Q: The target is a DUF2922 domain-containing protein from Synergistota, possibly just one domain of it: MKTLRMIFNTADDDRWVLSLRYPKDDITAAEVETAMQTIVDNDVFVSGPVSIAGAEIVDRTVTELL

The starting antibody Fv, numbered sequentially along each chain, is: VH: EVQLLQSGAELVRPGALVKLSCKASGFSLLLYYMHWVKQRPEQGLEWFGWILPLLVPTIYDPKFQGKASITADTSSNTAYLQLSSLTSEDTAVYYCAGRSIFNPDMQYWGQGTSVTVSS VL: DVLMTQTPLSLPVSLGDQASISCRSSQSLVDDDGDTYLEWYLQKPGQSPKLLIYKASNLASGVPDRFSGSGSGTDFTLKISRVEAEDLGVYYCFQNLDDPLTFGGGTKLEIK

A: All structures and binding effects here are computed predictions, not laboratory measurements.

Q: Does the first trial, VH Y33W with VH L52P, weaken or strengthen association with the target?

A: It is predicted to weaken it. VH Y33 in CDR-H1 and VH L52 in CDR-H2 both rest against target L20, but the variant has no reliable pose. A bulkier ring or a backbone-constraining proline could disturb that fit.

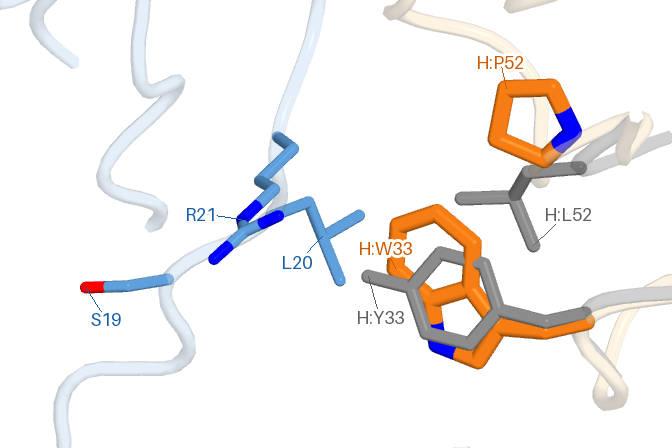
VH Y33W and L52P overlaid on the earlier pose near target S19, L20 and R21, with old side chains gray, new ones orange and target residues blue. The close-ups each come from a single predicted structure, whose polar contacts are dashed; some don't hold up in repeat predictions, and the text doesn't count them.

Q: Is binding lost with VH Y33H and VL D99A?

A: No, predicted binding is preserved. The smaller histidine only grazes target L20, while VL A99 in CDR-L3 brushes target Y22, where aspartate had no steady contact. New contacts elsewhere, including VH F102 with target L18, may compensate.

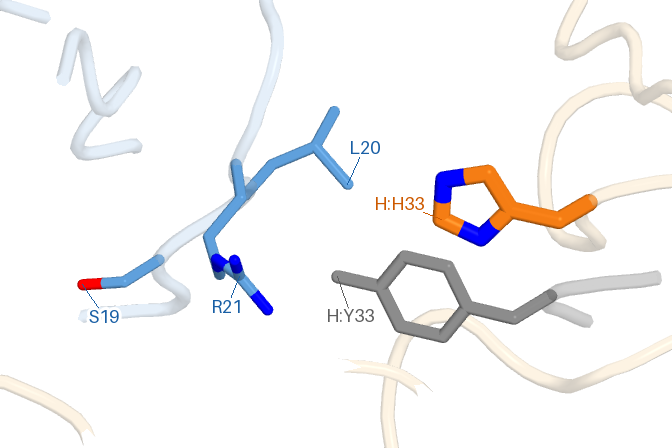
VH Y33H with target S19, L20 and R21.

Q: Is VH L52I with VL D98E a downgrade from the current lead?

A: Yes, a predicted downgrade, with no dependable pose. VL D98 in CDR-L3 had no steady contact to lose, whereas VH L52 lay against target L20. Isoleucine's branching near the backbone might fit poorly there, but the mutations cannot be separated.

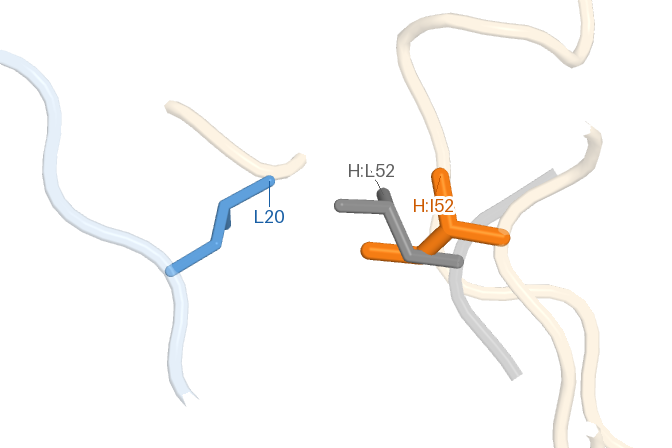
VH L52I with target L20.

Q: How does VH L54E affect recognition?

A: Predicted recognition suffers, and the pose becomes uncertain. This CDR-H2 leucine sits against A35 on a target helix. A charged glutamate probably pays to shed water there without finding a partner.

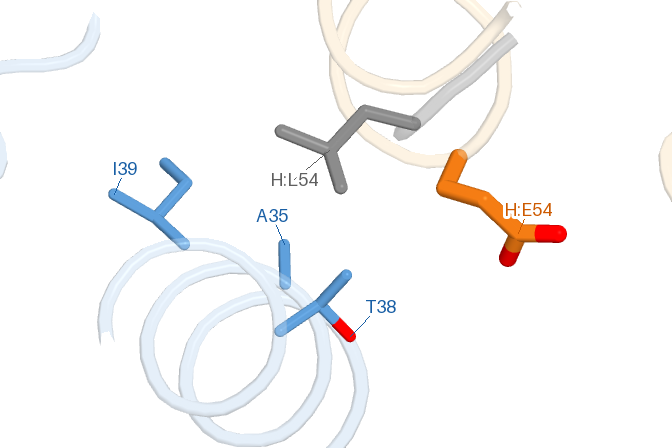
VH L54E overlaid on the earlier pose near target A35, T38 and I39.

Q: Do VL D35N and VL D99A weaken or strengthen association?

A: Neither, in the predictions. VL position 35 in CDR-L1 has no steady contact either way. VL A99 gains a backbone hydrogen bond to target Y22, but VH L52 leaves target L20, so gains and losses may cancel.

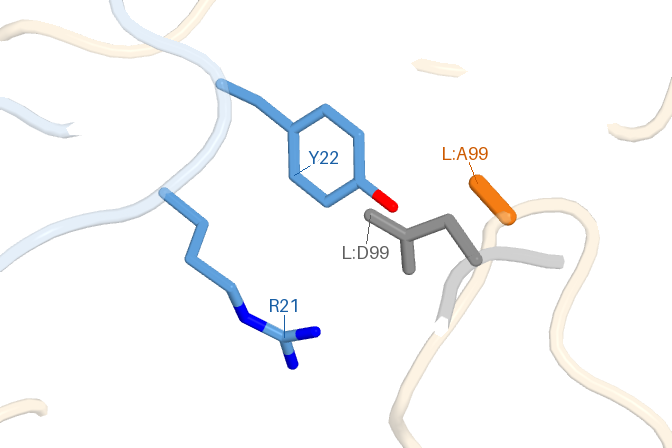
VL D99A with target R21 and Y22.

Q: Is binding lost with VL L97Y and VL D99A?

A: No, it is predicted to hold. VL position 97 in CDR-L3 keeps its backbone hydrogen bond to target R21 and adds one to target Y22, which VL A99 brushes. Backbone bonds need no particular side chain, which may explain the tolerance.

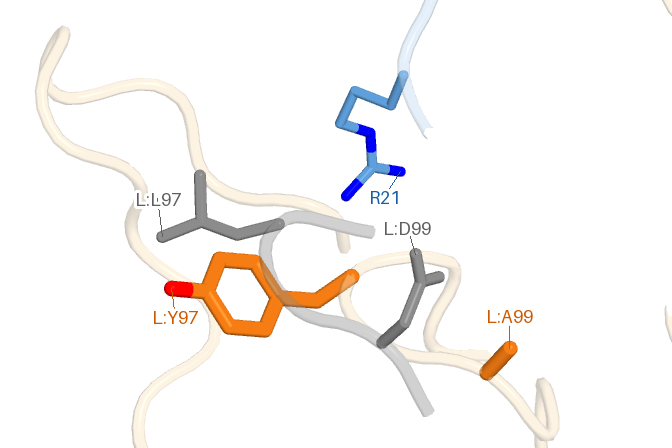
VL L97Y and D99A with target R21.

Q: Should VH L54V count as a downgrade?

A: No, it is modelled as a lateral move. Valine keeps the contact with target A35 and adds target T38. Together with the glutamate result, this suggests that nonpolar character matters more here than exact size.

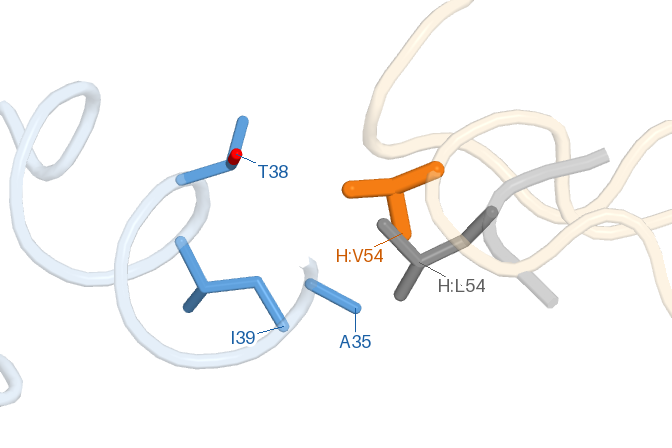
VH L54V with target A35, T38 and I39.

Q: What do VH V56D and VH P57N do to recognition?

A: Predicted recognition improves, and this variant becomes the current lead. In CDR-H2, VH D56 only skims target K24, as valine did. VH N57 keeps proline's contact with target K24 and adds a hydrogen bond to the backbone of target Y22. An amide suits an exposed loop backbone, though neither mutation is tested alone. Elsewhere, VL D32 meets target R60 and VL N96 bonds to target R21, while VH L52 leaves target L20.

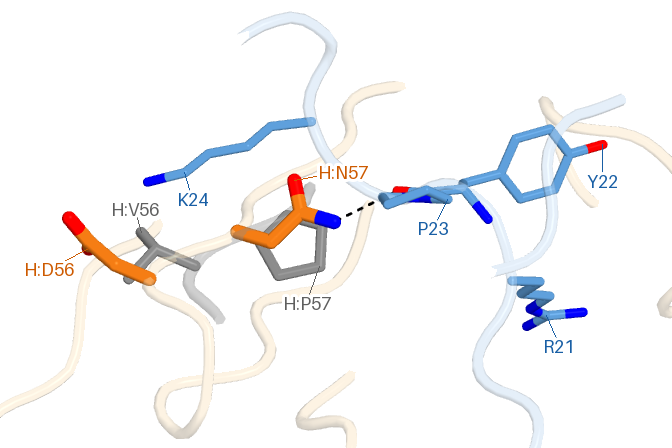
VH P57N and V56D with target R21, Y22, P23 and K24.

Q: Does VH F102L weaken or strengthen association?

A: Neither, as computed. The CDR-H3 phenylalanine nestles among target W16, L18, I39 and F45, and leucine retains only F45. VH L55 gains a backbone hydrogen bond to target K24, but the contacts do not clearly explain why so much packing is dispensable.

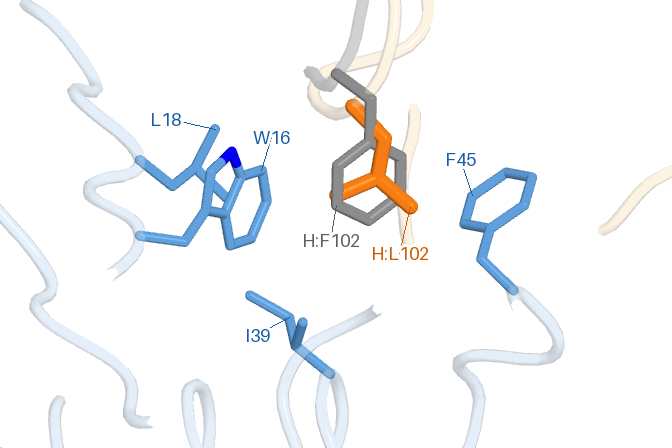
VH F102L with target W16, L18, I39 and F45.

Q: Is binding lost with VL D32W and VL N96T?

A: No, modelled binding is preserved. In CDR-L1, tryptophan gives up aspartate's salt bridge with target R60 but still lies against that arginine. In CDR-L3, threonine keeps asparagine's backbone hydrogen bond to target R21.

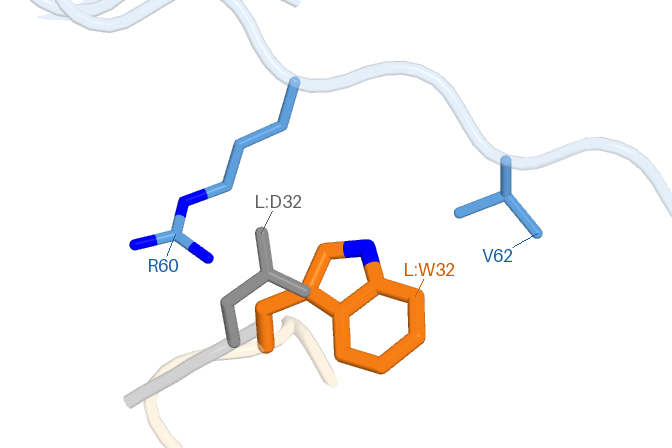
VL D32W with target R60 and V62.

Q: Is VL D32L with VL L97I a downgrade?

A: No, the predictions put it level with the current lead. VL L32 also touches target R60 without a salt bridge, suggesting that the charge pair is optional. VL I97 keeps the backbone bond to target Y22 and adds one to target R21.

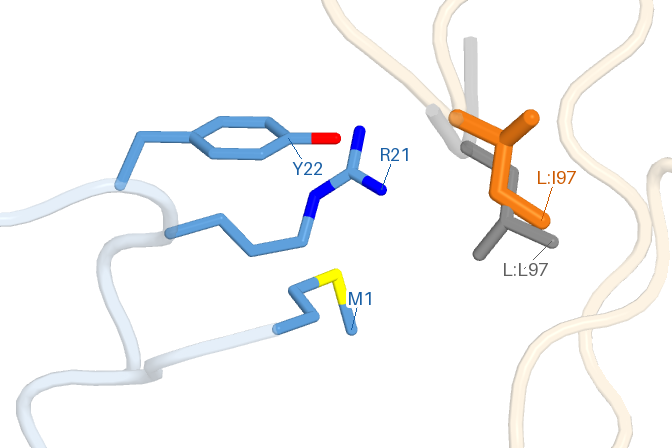
VL L97I with target M1, R21 and Y22.

Q: How does VL D99S affect recognition?

A: Recognition is predicted to improve, so serine joins the current lead. Like aspartate in the previous lead, it lies against target Y22 and bonds to it through the backbone. The gains are elsewhere: VH L55 engages target K24 and I27, and VH N57 meets target P23. Serine may let the interface settle, but its own contacts do not explain the benefit, and removing this charge with alanine brought no gain in earlier pairings.

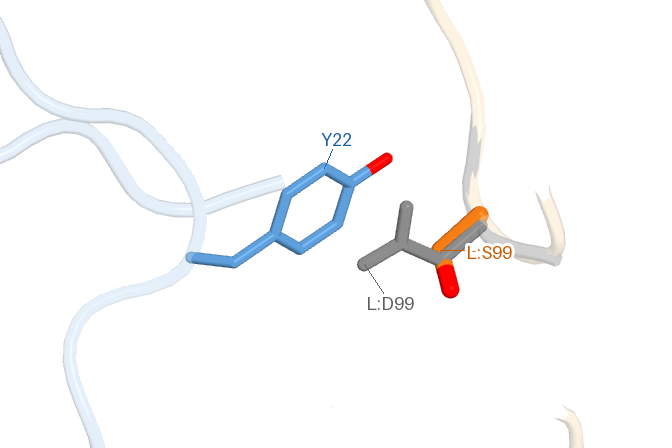
VL D99S with target Y22.

Q: Do VL L97F and VL S99Y weaken or strengthen association?

A: Neither, by prediction. The backbone bond at VL position 97 switches from target Y22 to R21. VL Y99 still rests on target Y22 but loses its hydrogen bond, and VH W50 loses contact with that tyrosine. The larger rings seem to be accommodated without benefit.

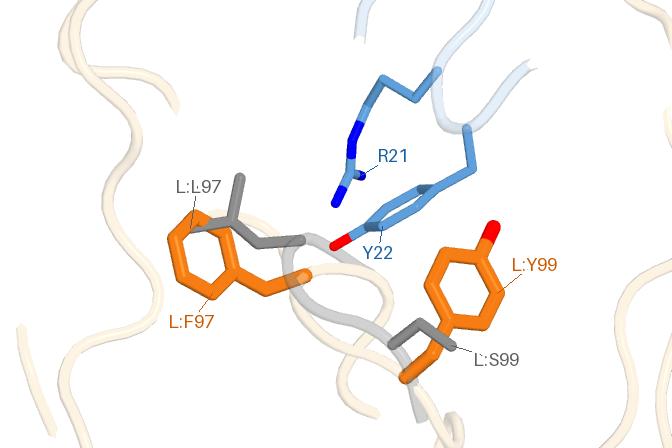
VL L97F and S99Y with target R21 and Y22.

Q: Is binding lost with VH L31V and VL D98V?

A: No, predicted binding is gained, and both mutations enter the current lead. In CDR-H1, VH L31 had only grazed target I39 and N42. Valine instead sits against target F45, as VH L30 now does too. VL position 98 brushes target Y22 before and after. Closer nonpolar packing around target F45 is a plausible cause, although losing the VL charge could also contribute.

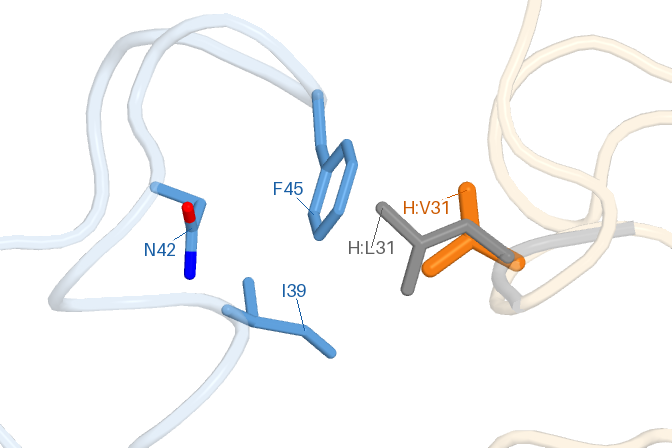
VH L31V with target I39, N42 and F45.

Q: Is VH N57L with VL N96D a downgrade?

A: Yes, a large predicted downgrade. Leucine still touches target P23 and K24, but cannot make asparagine's hydrogen bonds to the backbone of target Y22 and K24. VH L55 also loses its hold on target K24 and I27. VL D96 keeps its backbone bond and adds a salt bridge to target R21, which does not rescue the pair. The lost bonds are the likelier cause, though neither mutation is isolated.

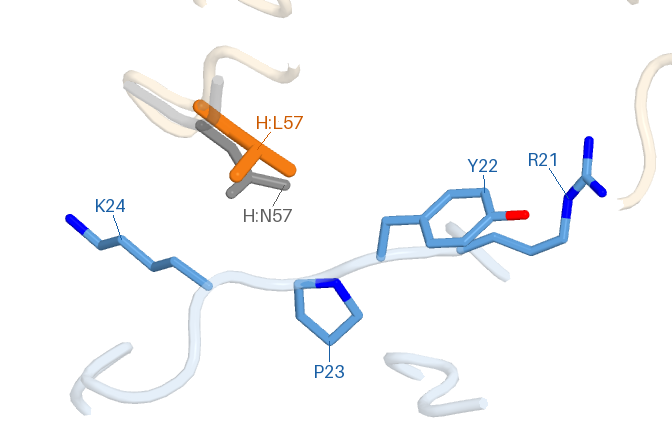
VH N57L with target R21, Y22, P23 and K24.

Q: What is the effect of VH V31F and VH L55Y on recognition?

A: Predicted recognition suffers. VH F31 trades target F45 for T38, I39 and N42, and VH L30 also leaves target F45. VH Y55 keeps its hold on target K24 and I27 but loses A35, while VH N57 loses its hydrogen bond to target K24. Either ring, or both, may be too bulky for the previous fit.

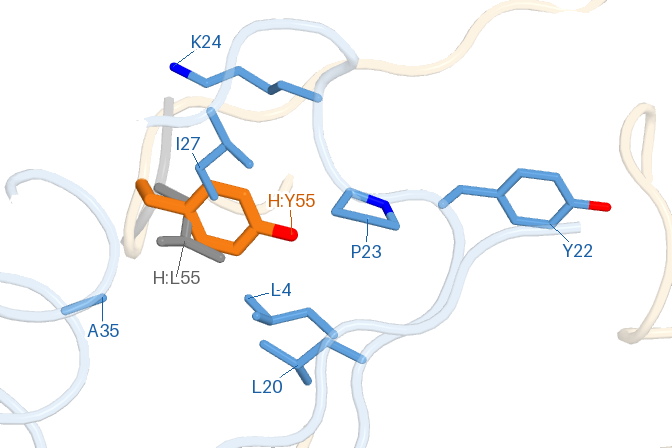
VH L55Y with target L20, Y22, P23, K24, I27 and A35.

Q: Which design is best overall?

A: The one carrying VH L31V, V56D and P57N with VL D98V and D99S. It is predicted to bind far better than the start, with a confidently modelled interface: VH: EVQLLQSGAELVRPGALVKLSCKASGFSLLVYYMHWVKQRPEQGLEWFGWILPLLDNTIYDPKFQGKASITADTSSNTAYLQLSSLTSEDTAVYYCAGRSIFNPDMQYWGQGTSVTVSS VL: DVLMTQTPLSLPVSLGDQASISCRSSQSLVDDDGDTYLEWYLQKPGQSPKLLIYKASNLASGVPDRFSGSGSGTDFTLKISRVEAEDLGVYYCFQNLVSPLTFGGGTKLEIK

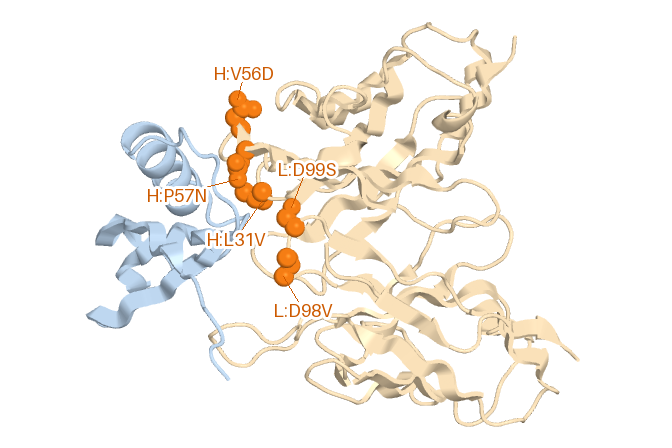
The whole final complex, with the target pale blue, the binder pale orange and side chains that differ from the start as orange spheres.

Q: What does this target want from a binder?

A: The predictions favor nonpolar side chains over its hydrophobic surface. VH L30 and a compact VH V31 cover target F45, while VH L54 and L55 cover target I27, A35 and I39. VH I101 and F102 fill in around target W16, L18 and L20. Valine serves at VH 54, and leucine at VH 102.

Along target R21 to K24, the predictions favor hydrogen bonds: from an asparagine side chain at VH 57, and through the backbone at VH 55 and 56 and VL 96, 97 and 99. Serine is favored over aspartate at VL 99, and VH W50 and I59 pack against target Y22. VL 97 accepts varied side chains, and the VL D32 salt bridge to target R60 appears optional.

The clearest thing to avoid is glutamate at VH 54. On the evidence of paired mutations, the predictions also discourage replacing VH L52, putting large rings at VH 31 and 55, and giving up the hydrogen bonds of VH N57, even with a new salt bridge elsewhere.